# Nanobody replacements against a DNA repair methyltransferase

The target was methylated-DNA--[protein]-cysteine S-methyltransferase from Aurantimonadaceae.

Target sequence: MVETFFLERQRTPIGQLVLLTDADDRLRVADWVDYEVRMHRRLFLQYGSVAIDARAGRSAAYCAFEAYFAGEVGALSSLPVRMNGTPFQCSVWNELLRIPVGTTITYGELARRIGRPTAFRAVGSANGLNTINIVVPCHRVVGANASLTGYGSGLSRKQWLLDHESGRPTMFG

Starting nanobody, numbered sequentially along the chain: QLQLVESGGGLVQAGGSMRLSCAASRNIIDYFVGWHRQAPGKQRELVAKIFGDSTDYADSVKGRFTISRDNTKNTVYLQMNSLKVEDTAVYYCAAYDPIERRNYWGQGTQVTVSS

Predicted complex (target, then binder):
Amino acid sequence: MVETFFLERQRTPIGQLVLLTDADDRLRVADWVDYEVRMHRRLFLQYGSVAIDARAGRSAAYCAFEAYFAGEVGALSSLPVRMNGTPFQCSVWNELLRIPVGTTITYGELARRIGRPTAFRAVGSANGLNTINIVVPCHRVVGANASLTGYGSGLSRKQWLLDHESGRPTMFG
Amino acid sequence: QLQLVESGGGLVQAGGSMRLSCAASRNIIDYFVGWHRQAPGKQRELVAKIFGDSTDYADSVKGRFTISRDNTKNTVYLQMNSLKVEDTAVYYCAAYDPIERRNYWGQGTQVTVSS
Repeated sequence: MVETFFLERQRTPIGQLVLLTDADDRLRVADWVDYEVRMHRRLFLQYGSVAIDARAGRSAAYCAFEAYFAGEVGALSSLPVRMNGTPFQCSVWNELLRIPVGTTITYGELARRIGRPTAFRAVGSANGLNTINIVVPCHRVVGANASLTGYGSGLSRKQWLLDHESGRPTMFG
Repeated sequence: QLQLVESGGGLVQAGGSMRLSCAASRNIIDYFVGWHRQAPGKQRELVAKIFGDSTDYADSVKGRFTISRDNTKNTVYLQMNSLKVEDTAVYYCAAYDPIERRNYWGQGTQVTVSS
């Protein structure tokens, strides 16, 4: 039968998030409203057709994001998530979850950690297909010399997230 | 370096409408742009912001105010409808460049809503 996901929209300092959770309150999607077309395409690629219903009450993810953006930058680390991808994609995403808040690694280091040190282009591609923004921290992967590259939600958001997690001043402040 | 110039403020009757403009001296397409206001004796508050096509509003103005942009003119607008006396404030345009980590502020424009 078709799986059912529950929709929430959440305001943040850097845009509005669309959150999809499942019946067990696991986070399945976190993406930005201005990329909603890509969100639906990726949802279909991972899960096929799904039912999307309104949510009664607030998910654990909604509350954790609220705390995260309020300055509790560690608030997302224990959220239950679920992703559906190839074994290679899942190995990349699971390794992303091990990158501590306030730190970064390079694409080359990520490739090395998953046992594929020459596959940095494929690792970068899998990193960019992450459907659970921020909680699966693809923004913490940077290019050589800490260059900002490869964030599918815009380099401005990537820099903001890194600054926020490091305690640097953020917008309008 | 970047200059922001607000215009369009003035006196308006309660229930009326007003449109503020924020003209930038150069392209701000990749900046976070916001309208803030400061009423007498109050803290400055963010009223509306725009990044790309993504907009967000303070609860106090949601449904009444609309932020928009015209990138060919490097201009961001705030359309204010159904104005209330409590909307009286100096309104400031701000732009934040997250790559350079710089804020830019306009000088402000007064909006006065009379009953």

All structures and binding outcomes here were computed, and none was measured.

## Step 1: Ser54 to Gln

Changing the binder's Ser54 to Gln, a longer polar side chain in CDR2, reduced predicted binding. Neither version could be placed reliably on the target, so no contact explained the loss.

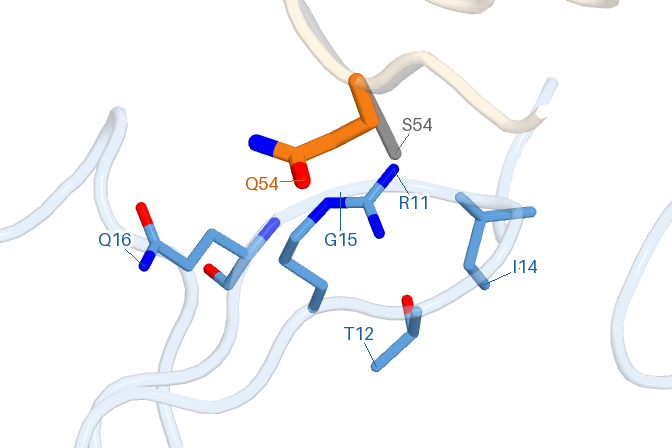
Ser54 to Gln, with the old binder laid onto the new pose, the old side chain gray, the new one orange, and target Arg11, Thr12, Ile14, Gly15 and Gln16 blue. The close-ups each come from a single predicted structure, whose polar contacts are dashed; the text counts only contacts that most of the models share.

## Step 2: Asp56 to Ser and Asn103 to Arg

With Asp56 to Ser in CDR2 and Asn103 to Arg in CDR3, computed binding went down. Both made the binder more positive, but its placement remained uncertain and their effects could not be separated.

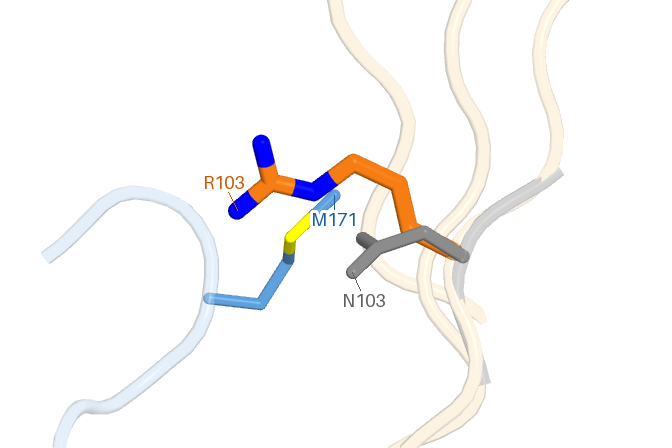
Asn103 to Arg near target Met171, with the old binder laid onto the new pose.

## Step 3: Lys49 to Leu

Lys49 to Leu in CDR2 weakened the modelled interaction. Leucine lacks lysine's charged, hydrogen-bonding tip, but without a trustworthy pose the cause stayed open.

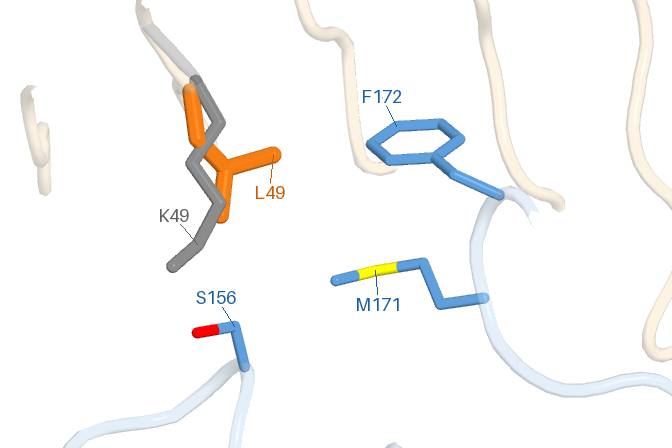
Lys49 to Leu near target Ser156, Met171 and Phe172, overlaid on the new pose.

## Step 4: Arg101 to His

Predicted affinity was lower after changing Arg101 to His, a shorter and mostly neutral residue, in CDR3. There was still no dependable pose to interpret, and the starting nanobody remained the parent sequence.

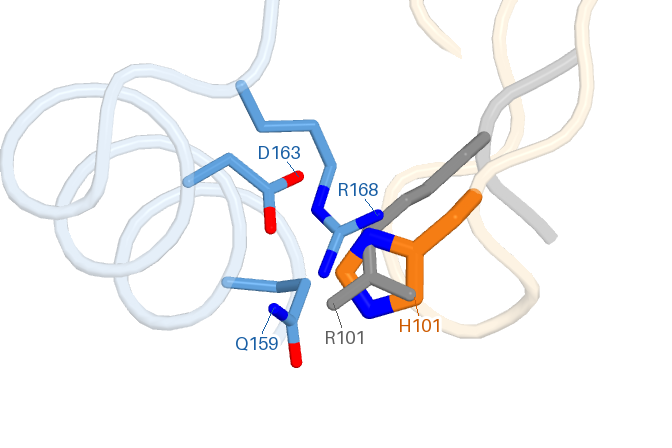
Arg101 to His with target Gln159, Asp163 and Arg168.

## Step 5: Gly52 to Ile

Gly52 to Ile in CDR2 improved predicted binding. The previously uncertain complex now had a credible pose, with Ile52 resting against target Asp34. A branched side chain supplies packing surface and restricts the backbone far more than glycine, and either effect may have helped. This variant became the parent sequence.

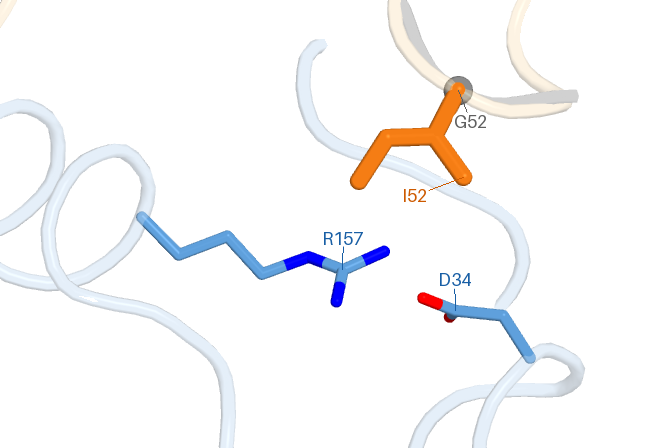
Gly52 to Ile near target Asp34 and Arg157, overlaid on the new pose.

## Step 6: Asn103 to Glu

Asn103 to Glu left computed binding about the same. Asparagine had lain against target Phe172, whereas glutamate met target Met171. The binder's Phe32 and Lys49 switched the opposite way, Lys49 also hydrogen bonding to the Phe172 backbone, while binder Ala94 lost Phe172. The target's tail apparently traded partners without net benefit, and Asn103 stayed.

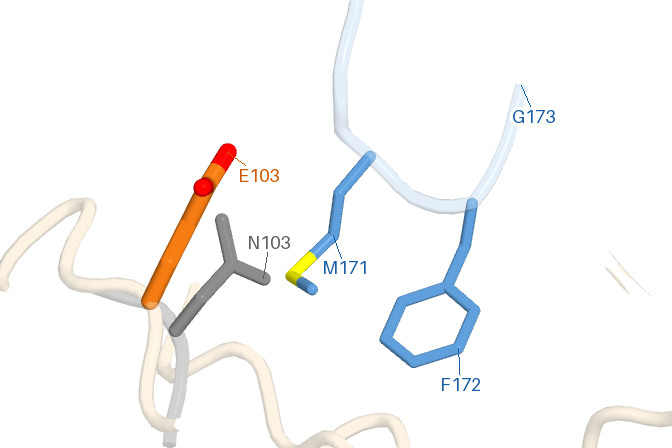
Asn103 to Glu with target Met171, Phe172 and Gly173.

## Step 7: Asp53 to Ser

Predicted affinity hardly moved with Asp53 to Ser in CDR2. Aspartate had hydrogen bonded to the backbone of target Gln16, while serine found no lasting partner. That bond probably contributed little, as is common when water can substitute. The parent sequence kept Asp53.

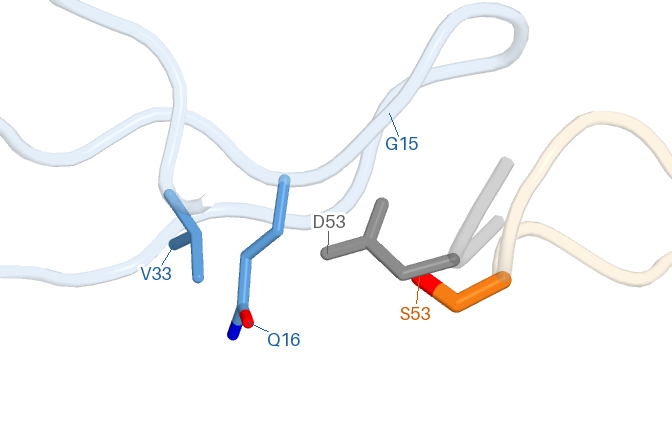
Asp53 to Ser with target Gly15, Gln16 and Val33.

## Step 8: Asn103 to Ser

After Asn103 to Ser, the modelled interaction was essentially unchanged. Asparagine's packing against target Phe172 gave way to a light brush with Phe172 and Gly173, suggesting that the amide was dispensable. Serine was not adopted.

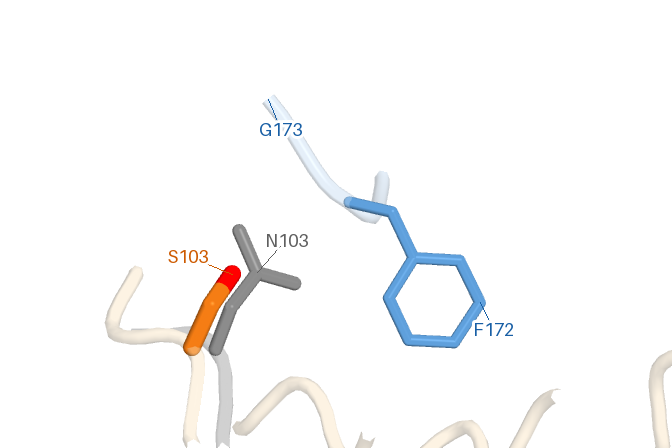
Asn103 to Ser with target Phe172 and Gly173.

## Step 9: Ile99 to Leu

Ile99 to Leu in CDR3 made little difference to predicted binding. Both isomers sat against the target's helix at Leu155 and Ser156, so the position of the branch seemed unimportant. Binder Trp105 also reached target Phe172, with no evident payoff, and Ile99 remained.

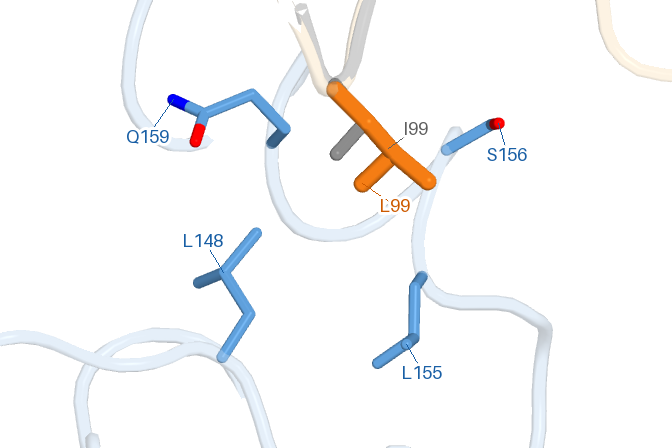
Ile99 to Leu with target Leu148, Leu155, Ser156 and Gln159.

## Step 10: Arg101 to Ile

Changing Arg101 to Ile sent computed binding sharply down. Arginine had formed a salt bridge with target Asp163, despite lying near the positive target Arg168. With isoleucine, the binder could no longer be positioned reliably. A short hydrocarbon offers neither the reach nor the charge for that bridge, which likely served as an anchor. Arg101 was retained.

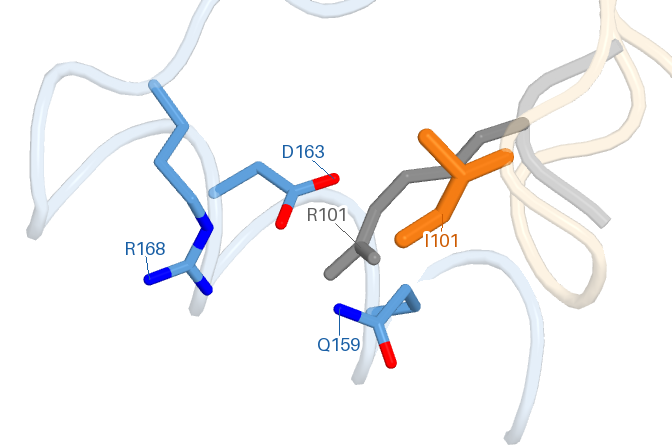
Arg101 to Ile with target Gln159, Asp163 and Arg168.

## Step 11: Pro98 to Gly

With Pro98 to Gly in CDR3, predicted affinity stayed roughly level. Proline had leaned on target Ser156, while glycine only grazed Ser156 and Gln159. Binder Arg101 gained contact with target Gln159, but binder Lys49 and Ile99 lost target Met171 and Ser156, respectively. Proline's rigid ring appeared unnecessary, though glycine was not carried forward.

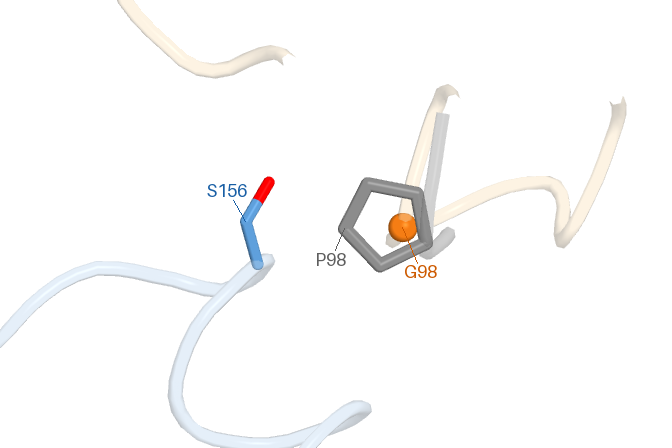
Pro98 to Gly beside target Ser156.

## Step 12: Pro98 to Ile and Asn103 to Leu

Together, Pro98 to Ile and Asn103 to Leu strengthened the modelled interaction. Ile98 kept proline's contact with target Ser156 and extended along the helix to Gln159 and Trp160. Leu103 met target Phe172, as asparagine had, but with a nonpolar surface suited to an aromatic ring. Binder Arg101 picked up target Gln159, while binder Tyr96 and Ile99 let go of target Thr170 and Ser156, respectively.

Better hydrophobic burial was a plausible cause, although neither replacement was tested alone. Both entered the parent sequence.

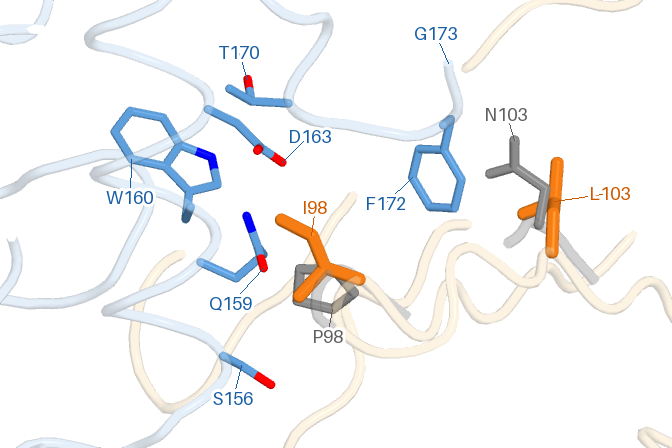
Pro98 to Ile and Asn103 to Leu with target residues including Ser156, Gln159, Trp160 and Phe172.

## Step 13: Phe51 to Gln and Ala94 to Met

Combining Phe51 to Gln in CDR2 with Ala94 to Met in CDR3 greatly reduced predicted binding. The phenyl ring had nestled against target Ile14, Ser156 and Arg157, whereas glutamine only hydrogen bonded to the backbone of target Pro13. Met94 added target Met171 to alanine's contact with Phe172.

Other contacts shifted too. Binder Ile52 left target Asp34 for Ile14 and Arg157, and binder Phe32 lost Ile14. Binder Asp53 gave up its bond to target Gln16 and approached the similarly charged Asp34. Lost aromatic packing, crowding by methionine, or both could have been responsible. The pair was discarded.

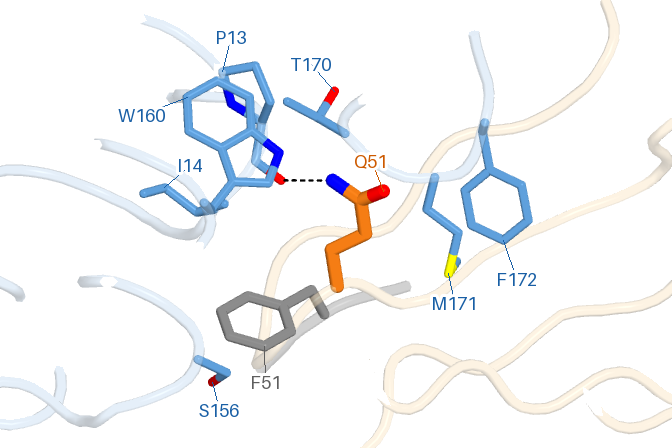
Phe51 to Gln with target residues including Pro13, Ile14, Ser156 and Trp160.

## Step 14: Ala94 to Leu and Arg101 to His

Predicted affinity was far lower with Ala94 to Leu plus Arg101 to His. In the parent sequence, Ala94 touched target Phe172, and Arg101 bridged to target Asp163 while lying against Gln159 and Arg168. The variant had no reliable pose and was dropped. Losing the salt bridge would fit the earlier results at position 101, but extra bulk at 94 may also have hurt.

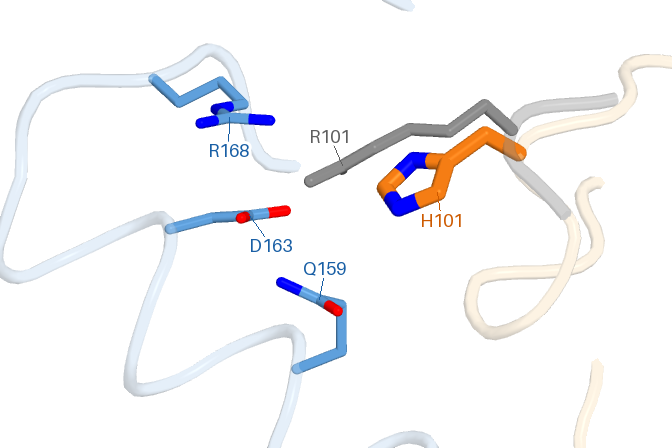
Arg101 to His near target Gln159, Asp163 and Arg168, with the variant laid onto the earlier pose.

## Step 15: Ile99 to Val

Computed binding held about steady with Ile99 to Val. Isoleucine had contacted target Leu155 and Gln159, and valine contacted Leu148 and Leu155. All three aliphatic residues tried here reached Leu155, perhaps explaining their similar results. The parent sequence was kept.

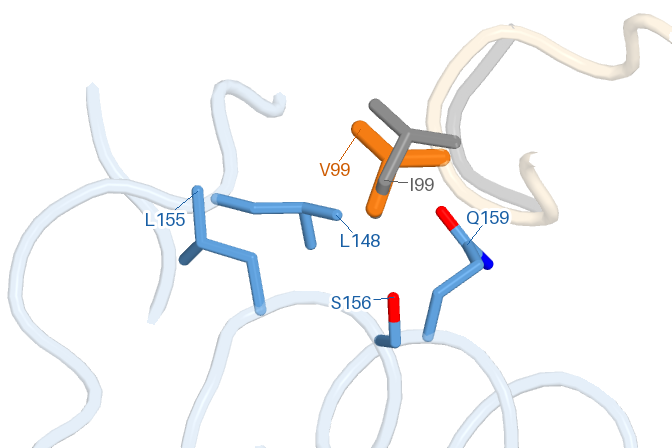
Ile99 to Val with target Leu148, Leu155, Ser156 and Gln159.

## Step 16: Ile28 to Thr

Ile28 to Thr in CDR1 was expected neither to help nor to hurt appreciably. Neither residue engaged the target consistently, which fitted that indifference. Elsewhere, binder Ile99 regained target Ser156 and binder Arg101 lost target Gln159. Ile28 stayed.

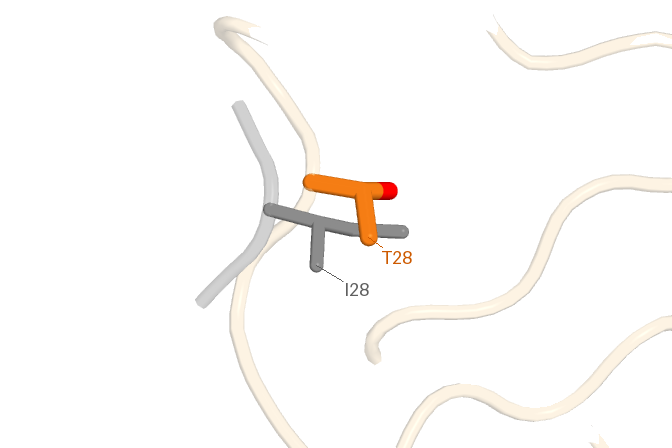
Ile28 to Thr, with no target residue close enough to draw.

## Step 17: Ile29 to Arg

Computed binding went up with Ile29 to Arg in CDR1, and the replacement was kept. Neither side chain had a stable partner on the target, so the contacts did not explain the gain. An indirect effect on loop shape or charge was possible.

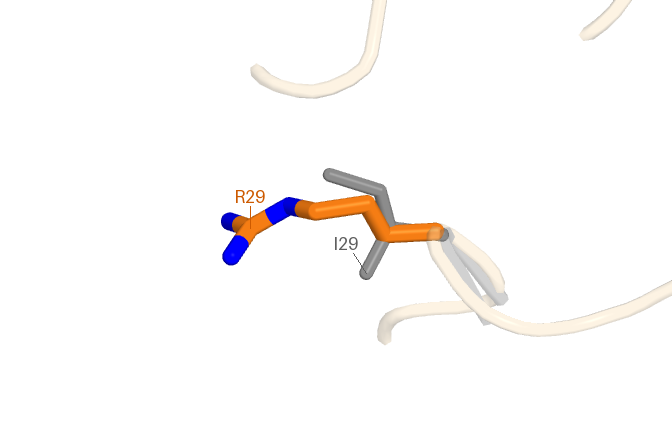
Ile29 to Arg, with no target residue near enough to show.

## What this target wants from a binder

The best design carried Ile29 to Arg, Gly52 to Ile, Pro98 to Ile and Asn103 to Leu. Its interface was modelled with confidence, and its predicted binding was far better than that of the starting nanobody.

Final sequence: QLQLVESGGGLVQAGGSMRLSCAASRNIRDYFVGWHRQAPGKQRELVAKIFIDSTDYADSVKGRFTISRDNTKNTVYLQMNSLKVEDTAVYYCAAYDIIERRLYWGQGTQVTVSS

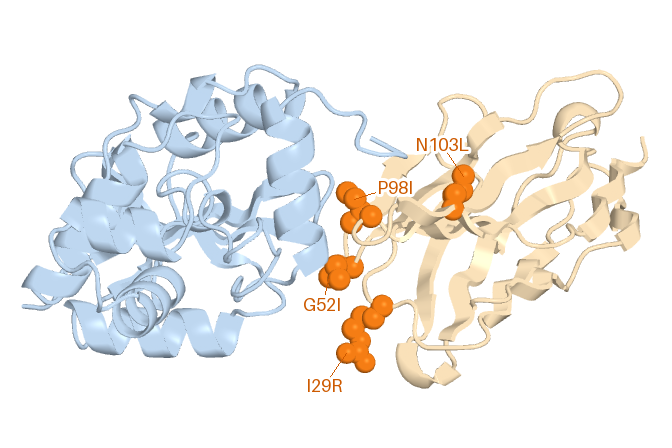
The final complex, with the target pale blue, the binder pale orange and the side chains that differ from the start as orange spheres.

The predictions favored nonpolar packing supported by a salt bridge. Along the target helix spanning Leu155 to Asp163, that meant a long, positive arginine at binder position 101 and an aliphatic residue at 99. Ile98 was favored together with Leu103, which finally lay against target Met171.

In CDR2, the preferred design placed isoleucine at 52 against target Asp34 and kept aromatic Phe51 against target Ile14, Ser156 and Arg157. The target's Phe172 was surrounded by binder Phe32, His36, Leu46, Lys49 and Tyr96, most of them never varied. Arginine was favored at binder position 29 without a steady contact.

The models argued against replacing the binder's Arg101 and, less cleanly because those replacements came in pairs, against a polar residue at 51 or a bulky one at 94. Gln54, Leu49 and the Ser56 and Arg103 pair were also disfavored, though only tested before the binder had a reliable pose.